Designing a nanobody against a bacterial four helix bundle protein

The binder covers a patch formed by two neighboring helices of a bacterial four helix bundle protein and the short loop that joins them. Leucines lie along this surface among lysines and acidic residues, so it offers both oily and charged ground.

Target sequence: MGQPSFETLEVYRLADALAGDVWNLVMRWPLFARDTIGKQLVRAADSIGANLAEGYGRGSYADNKRFTHIARGSLNETLCWLKRGLERKLIAPEDSDRLKRITDELGPRLNGYLNYINRQLAAQATRGERPKA

Starting nanobody: QVQLVESGGGLVQAGGSLRLSCAASGITFSRYPMAWYRQDPGKQRALVARIYSSGSTNYDDSVKGRFTISRDNAKNTVHLQMNSLKPEDTAVYYCNADRFFGNDNYWGQGTQVTVSS

Structure prediction before any mutation:
């Protein structure tokens, strides 16, 4: 039996939902905004899920940790561009509230996923250091 | 050095009105969505009303038609006009400045609103 798809990860499902909402938002922007901060926002939001999927597929907790950190960095970049979009009046209140709910949940969820990975790494180290006479 | 200072709370009879005010300093006020939250004993803070820099607003369903949020960017103030008050509106009300999507989230110390029957 192979491992479940990365698509079953809760943190991935949230990242995917955020990427979809970001895409739909940016597609409604005037061309100049789309071609400037819109491109940056879409790339950053898409990168969250892409890095989670890559880390999951690498087959070690150490690699998964590294890619999950990159995903968290992409979330931070996404937040930066969303803040810019809000300041430039590109995001309607309804979209702002929905995006806030997803991003508020995704940050802690990524940290929880990293904590899980760290616990697995610690468990591996403990087992490897348990000699028997 | 961000400060949000609420005023205008107090005791009022059911059906009455109160106007809450919040004065902000230490932020670029026009960039911040401003909000009023309430907290009941033993519960989490809940959104009552929010006003964006554009002037657009969002209200909790329980206060629509009774409460009005407004802002004055020249005076760095946000207000909550509370009409047709009910005993269930009794709570501590907090002013909030949350720029969204980051760490710029500030709170006042709160003001008590008590509505007697």
């Amino acid at each position: 039996m192979g491992q479940p798809s990365f698509e079953t990860l809760e943190v991935y499902r949230l990242a995917d939902a955020l990427a979809g909402d970001v895409w739909n938002l940016v597609m409604r922007w005037p061309l100049f905004a789309r071609d400037t901060i819109g491109k940056q926002l879409v790339r950053a939001a898409d990168s969250i899920g892409a890095n989670l999927a890559e880390g999951y597929g690498r087959g070690s907790y150490a690699d998964n940790k590294r890619f999950t950190h990159i995903a968290r960095g992409s979330l931070n970049e996404t937040l930066c561009w969303l803040k810019r979009g809000l300041e430039r009046k590109l995001i309607a209140p309804e979209d702002s509230d929905r995006l806030k709910r997803i991003t508020d949940e995704l940050g802690p969820r990524l940290n929880g996923y990293l904590n899980y990975i760290n616990r697995q790494l610690a468990a591996q180290a403990t087992r490897g250091e348990r000699p028997k006479a | 050095q961000v400060q949000l200072v609420e005023s205008g709370g107090g005791l009022v009879q059911a059906g009455g009105s109160l106007r809450l005010s919040c004065a902000a300093s230490g932020i670029t006020f026009s960039r911040y969505p401003m909000a009023w939250y309430r907290q009941d004993p033993g519960k989490q803070r809940a959104l009552v009303a929010r006003i964006y820099s554009s002037g657009s607003t969002n209200y909790d369903d329980s206060v629509k038609g009774r409460f009005t949020i407004s802002r004055d960017n020249a005076k760095n103030t946000v207000h909550l006009q509370m009409n047709s008050l009910k005993p269930e509106d009794t709570a501590v009300y907090y002013c909030n400045a949350d720029r969204f999507f980051g760490n710029d989230n500030y709170w006042g110390q709160g003001t008590q609103v008590t509505v007697s029957s």

Residues are numbered sequentially along each chain, not by an antibody scheme. All structures and binding effects here are computed, not measured, and may be mistaken. Each variant is built on the current lead, initially the starting nanobody, and compared with it. Mutations are always in the binder.

Judge the R31K and Y52F variant: does binding to the target drop? Prediction: no, it climbs. In CDR2, Y52 rests against target P93 and hydrogen bonds to target D97. F52 gives up that bond but lies against target L86, P93 and S96, a largely nonpolar spot that may suit a ring without a hydroxyl. In CDR1, R31 only grazes target E87, and K31 has no lasting contact. Neither mutation can be credited alone, and both enter the current lead.

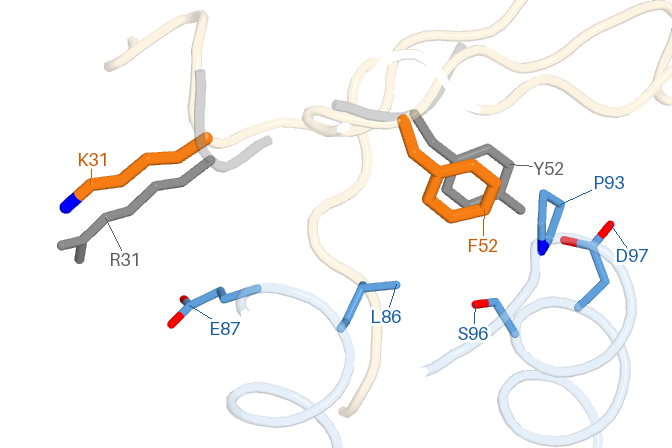
Y52F and R31K near target L86, E87, P93, S96 and D97, with old side chains in gray, new ones in orange and target residues in blue. Dashes in these pictures mark polar contacts in a single prediction; only those that persist from model to model count as bonds in the text.

How would F100I with G102S change the interaction with the target? Prediction: it would strengthen it. Both sit in CDR3. I100 keeps the phenylalanine's contacts with target L86 and K100 but leaves S96, while S102 brushes target K83, where glycine had no steady partner.

Elsewhere, binder L47 and R50 settle against target D97, which also brings R50 near the like charge of target K100. Binder S54 and S56 ease away from target K89 and P93, and binder R99 loses its salt bridge to target E87. The smaller side chain at 100 may let the binder reseat, though the pair is not separated. Both mutations are kept.

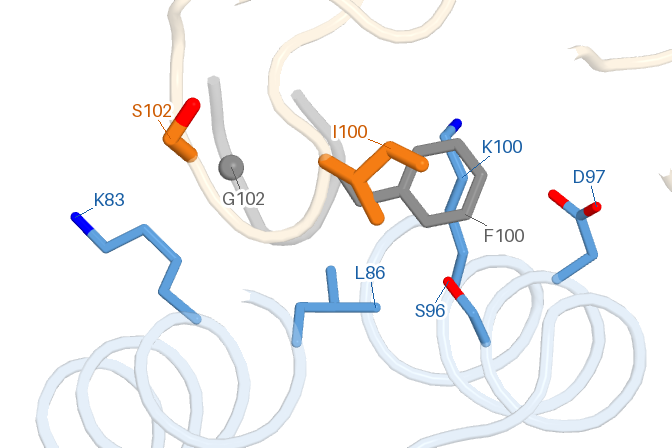
F100I and G102S near target K83, L86, S96, D97 and K100.

If you tried P33I and D104E in the binder, what outcome for binding would you anticipate? Prediction: a steep decline. The variant cannot be placed reliably on the target. Neither P33 in CDR1 nor D104 in CDR3 has a steady target contact beforehand, so contacts do not explain the loss. The current lead stays.

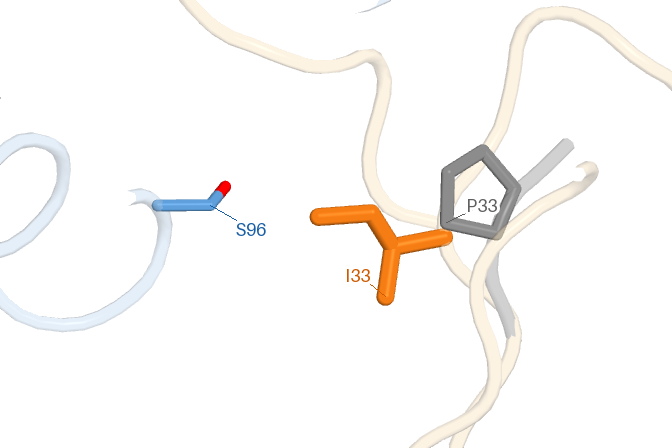
P33I with target S96.

In what direction, if any, would S54D move binding to the target? Prediction: upward. In the current lead, this CDR2 serine has no stable partner. Aspartate forms a salt bridge with K89 in the target's loop, and that pairing of opposite charges is the likely source of the gain. S54D joins the current lead.

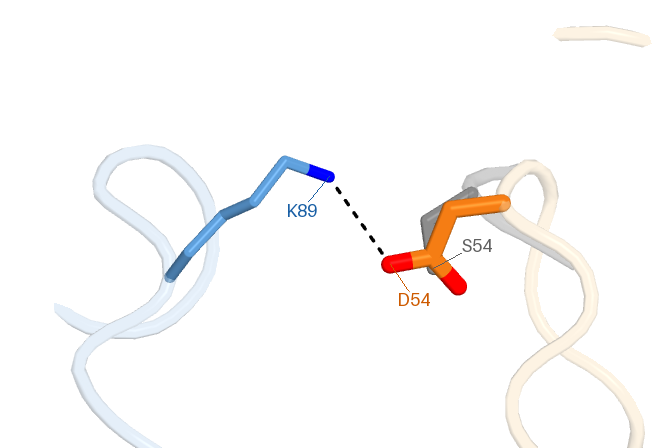
S54D with target K89.

What is the expected binding outcome of D54E with F101V? Prediction: probably much diminished binding. No trustworthy bound arrangement emerges. In the current lead, F101 of CDR3 nestles among target L79, L82, K83, L86, S96, L99 and K100, a pocket of leucines and lysine stems that valine is probably too small to fill. Glutamate at 54 keeps the charge but is longer, which could also upset the bridge to target K89. Both are discarded.

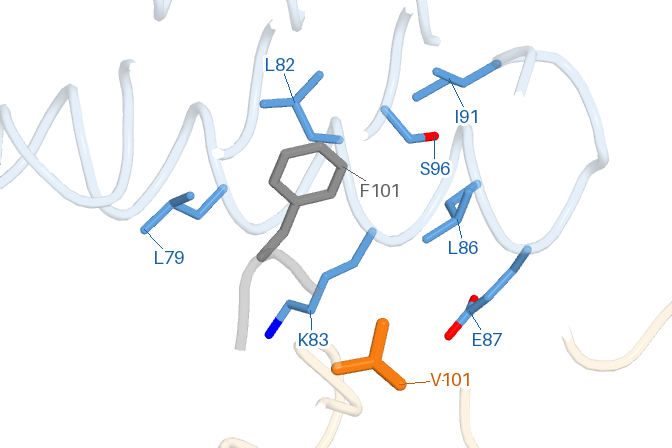
F101V laid onto the earlier design's pose, with target L79, L82, K83 and L86.

Judge the I100Y and F101E variant: does binding to the target drop? Prediction: yes, it drops sharply. The model finds no convincing way to dock it. Glutamate would put a charge among the target leucines that surround F101, which is usually costly. Tyrosine also adds bulk where I100 meets target L86 and K100, so the blame may be shared. The current lead is unchanged.

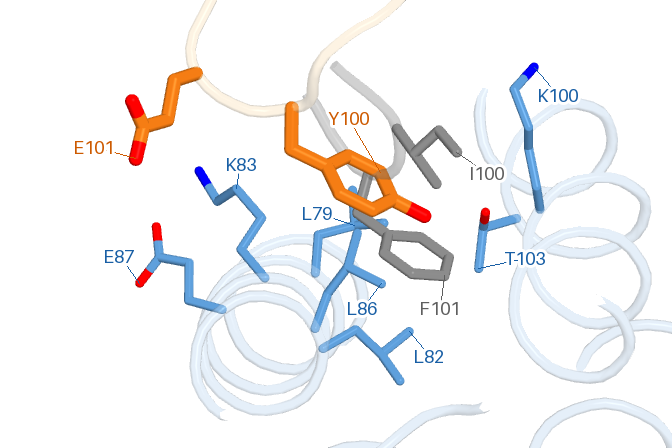
F101E and I100Y laid onto the earlier design's pose, with target L79, L82, L86 and K100.

How would S56V with D98E change the interaction with the target? Prediction: it would weaken it greatly. The variant's position on the target becomes uncertain. In the current lead, S56 of CDR2 just skims target P93, and D98 of CDR3 forms a salt bridge with target K100. A longer acid might misalign that bridge, or the branched valine might crowd the proline. Neither mutation is kept.

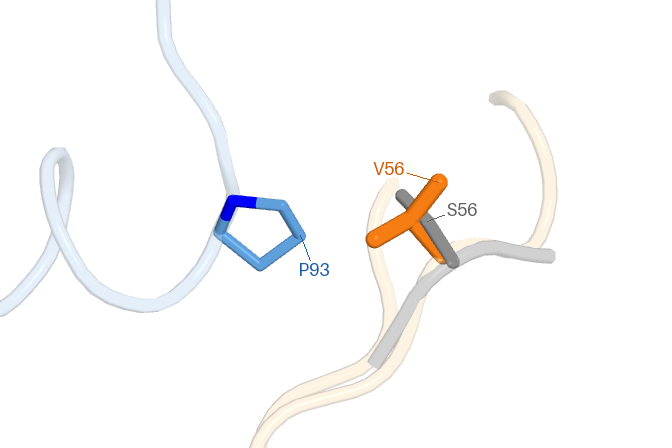
S56V laid onto the earlier design's pose, with target P93.

If you tried R50K in the binder, what outcome for binding would you anticipate? Prediction: a severe decline. R50, in CDR2, lies against target D97 and forms a salt bridge with it, despite the nearby target K100. Lysine keeps the positive charge, yet yields no dependable complex. This suggests that arginine's reach and its flat tip, able to donate several hydrogen bonds, matter beyond charge. R50 stays.

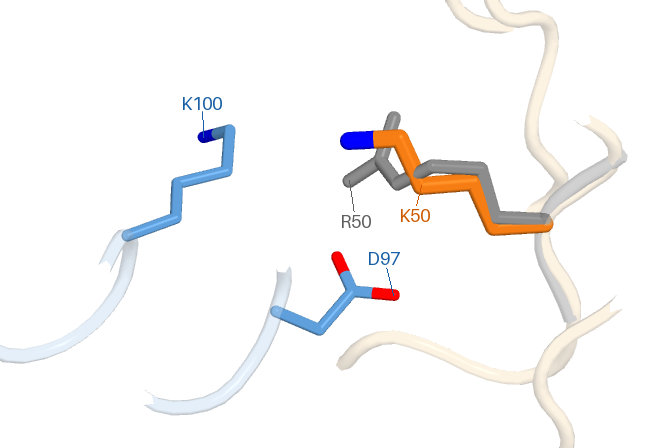
R50K laid onto the earlier design's pose, with target D97 and K100.

In what direction, if any, would R50H move binding to the target? Prediction: far downward. Histidine still touches target D97 and hydrogen bonds to it, and binder D98 packs more closely with target K100. The salt bridge to D97 is gone, however, and relief from the like charge of K100 apparently does not compensate. Together with the lysine result, this implies that the site favors both arginine's charge and its shape. R50 stays again.

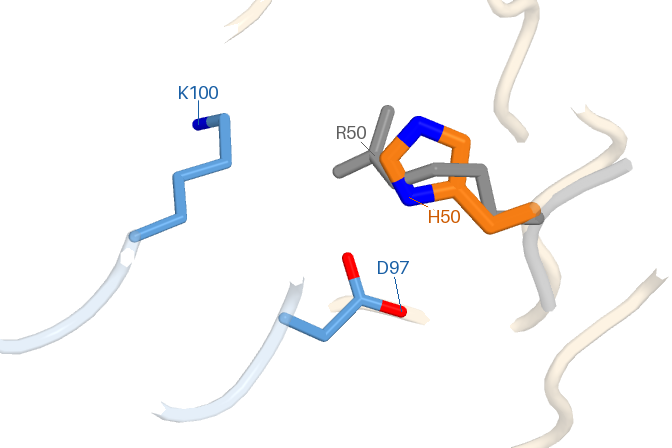
R50H with target D97 and K100.

What is the expected binding outcome of I100Y with F101W? Prediction: probably much diminished binding. Y100 keeps target L86 and K100, adds S96 and D97, and hydrogen bonds to D97 and, through a backbone contact, to K100. W101 occupies the pocket and hydrogen bonds to target T103, but no longer reaches L79.

Meanwhile, binder L47 and R50 stop nestling against target D97, and the bridge from binder D54 to target K89 breaks. The larger rings seem to gain local contacts by dislodging the rest of the interface. The pair is dropped.

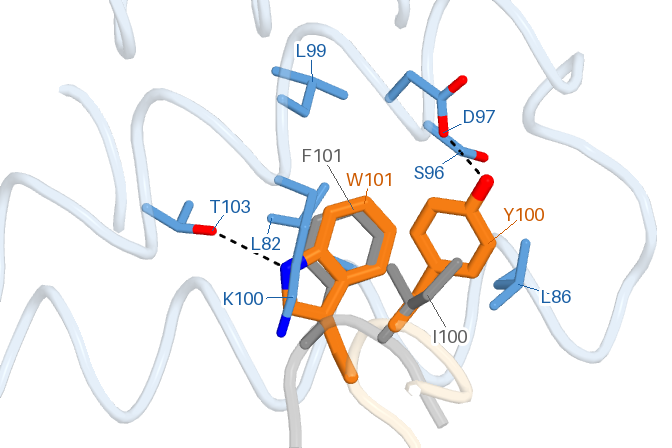
F101W and I100Y with target L82, L86, D97, K100 and T103.

Judge the S53T and D104E variant: does binding to the target drop? Prediction: no, it holds about steady. Neither position 53 in CDR2 nor 104 in CDR3 holds a target contact before or after, although binder D98 draws closer to target K100. Since D104E is tolerated here, P33I becomes the likelier cause of the earlier loss, perhaps by altering the shape of CDR1. The current lead is retained.

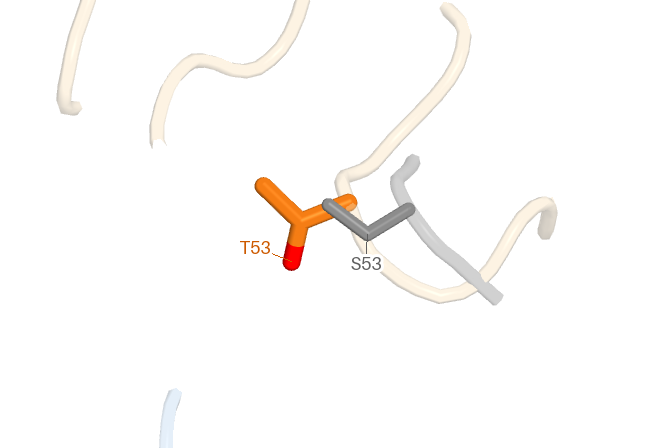
S53T, with no target residue close enough to be drawn.

How would D98Y with S102G change the interaction with the target? Prediction: it would weaken it markedly. No credible bound structure results. Tyrosine removes the charge that pairs with target K100, and glycine gives up a light touch on target K83. Earlier leads dock with G102, which casts more suspicion on D98Y without proving the case. Neither goes forward.

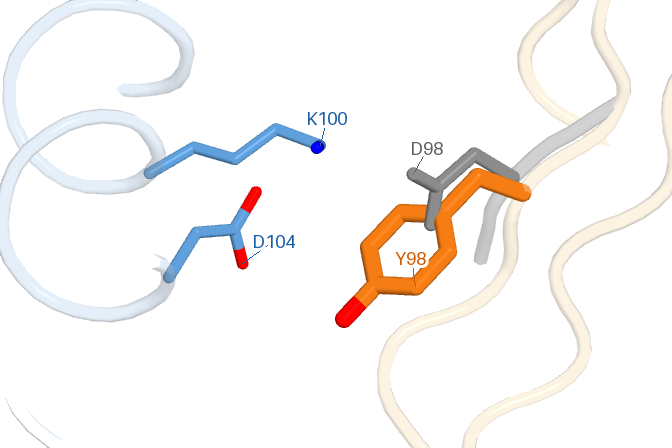
D98Y laid onto the earlier design's pose, with target K100 and D104.

If you tried S56M and F101Q in the binder, what outcome for binding would you anticipate? Prediction: a large decline. The modelled binder finds no secure seat. Glutamine is neutral but polar, and probably a poor replacement for a flat, oily ring among the target's leucines. Methionine adds bulk at the faint contact with target P93, and its share is unknown. The current lead stands.

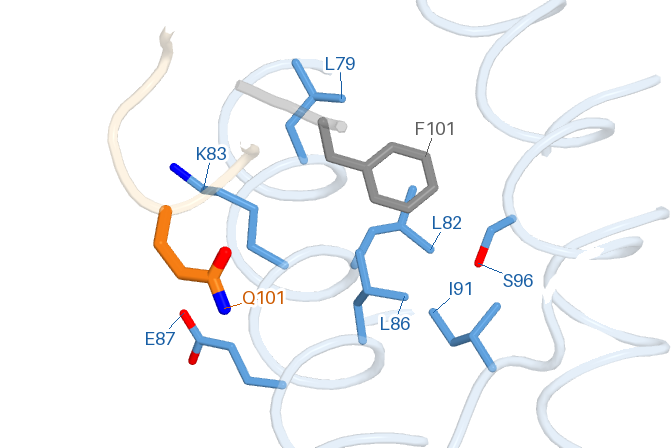
F101Q laid onto the earlier design's pose, with target L79, L82, K83 and L86.

In what direction, if any, would D54Q with I100F move binding to the target? Prediction: steeply downward. Q54 leans on target K89 but cannot form a salt bridge. F100 regains target S96 alongside L86 and K100, while binder L47 and R50 lose their close fit against target D97. That fit appeared with I100 and was also lost with Y100, hinting that a ring here holds the binder away from D97. Both mutations may contribute, and neither is kept.

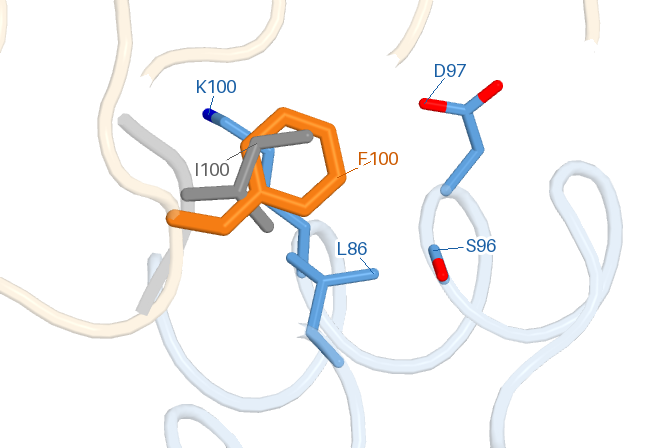
I100F with target L86, S96, D97 and K100.

What is the expected binding outcome of F52L with N58K? Prediction: probably far weaker binding. The docking becomes unreliable. In the current lead, F52 rests on target P93, while N58, also in CDR2, lies against target P93 and E94 and hydrogen bonds to D97. Lysine might seem suited to these acids, but may be too long for the snug site, and leucine lacks a flat face to lay on proline. The pair is set aside.

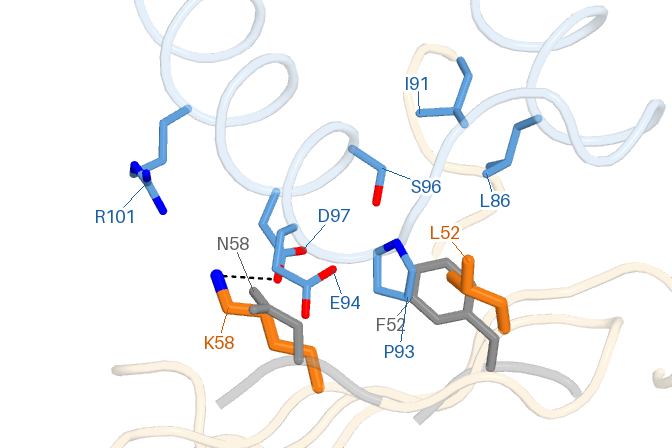
N58K and F52L laid onto the earlier design's pose, with target P93, E94 and D97.

Judge the D54Y variant: does binding to the target drop? Prediction: yes, it drops. Tyrosine lies against target K89, but the salt bridge disappears. As serine also fares worse than aspartate here, the lysine appears to reward an opposite charge more than simple contact. D54 stays.

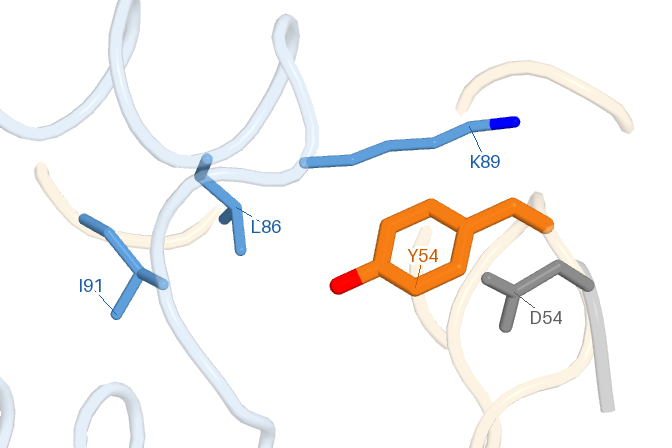
D54Y with target L86, K89 and I91.

How would N58Q with F101P change the interaction with the target? Prediction: it would weaken it severely. No well-defined complex is found. Proline would leave much of the target's leucine pocket empty and constrain the CDR3 backbone, while the longer glutamine could misplace the hydrogen bond to target D97. Their effects cannot be separated, and both are discarded.

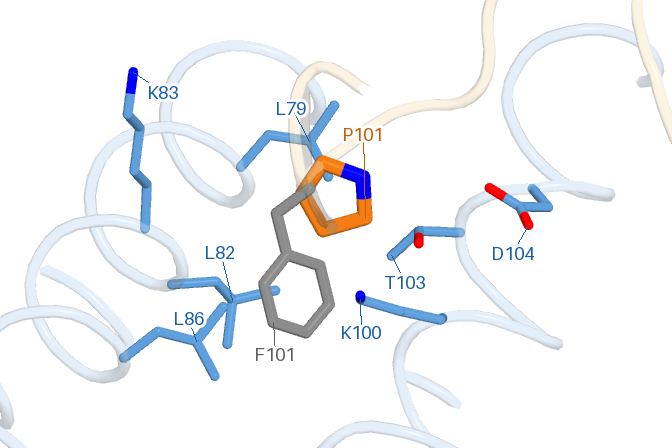
F101P laid onto the earlier design's pose, with target L79, L82, L86 and K100.

The best design overall carries R31K, Y52F, S54D, F100I and G102S. It is predicted to bind far better than the starting nanobody, with moderate confidence in the modelled interface.

Final nanobody: QVQLVESGGGLVQAGGSLRLSCAASGITFSKYPMAWYRQDPGKQRALVARIFSDGSTNYDDSVKGRFTISRDNAKNTVHLQMNSLKPEDTAVYYCNADRIFSNDNYWGQGTQVTVSS

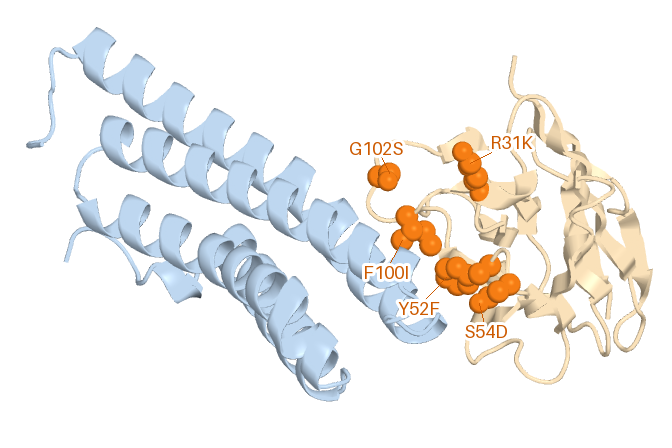
The whole final complex, with the target in pale blue, the binder in pale orange and side chains that differ from the start as orange spheres.

For this target, the predictions favor a phenylalanine at binder 101, set in the pocket lined by target L79, L82, L86 and L99, with a compact isoleucine beside it at 100. Around this oily center they favor well-fitted polar partners: binder R50 and N58 for target D97, supported by framework L47; binder D54 for target K89; and binder D98 for target K100. Binder F52 supplies a flat face for target P93. The evidence is cleanest at 50 and 54, where mutations are tested alone.

The predictions disfavor small, polar or oversized replacements at 101, rings at 100, changes to N58 or D98, and probably the loss of P33, although all of these come from paired mutations. They also warn against assuming that an equal charge makes an equal substitute, or that added contacts help when they cost the fit at target D97 and K89.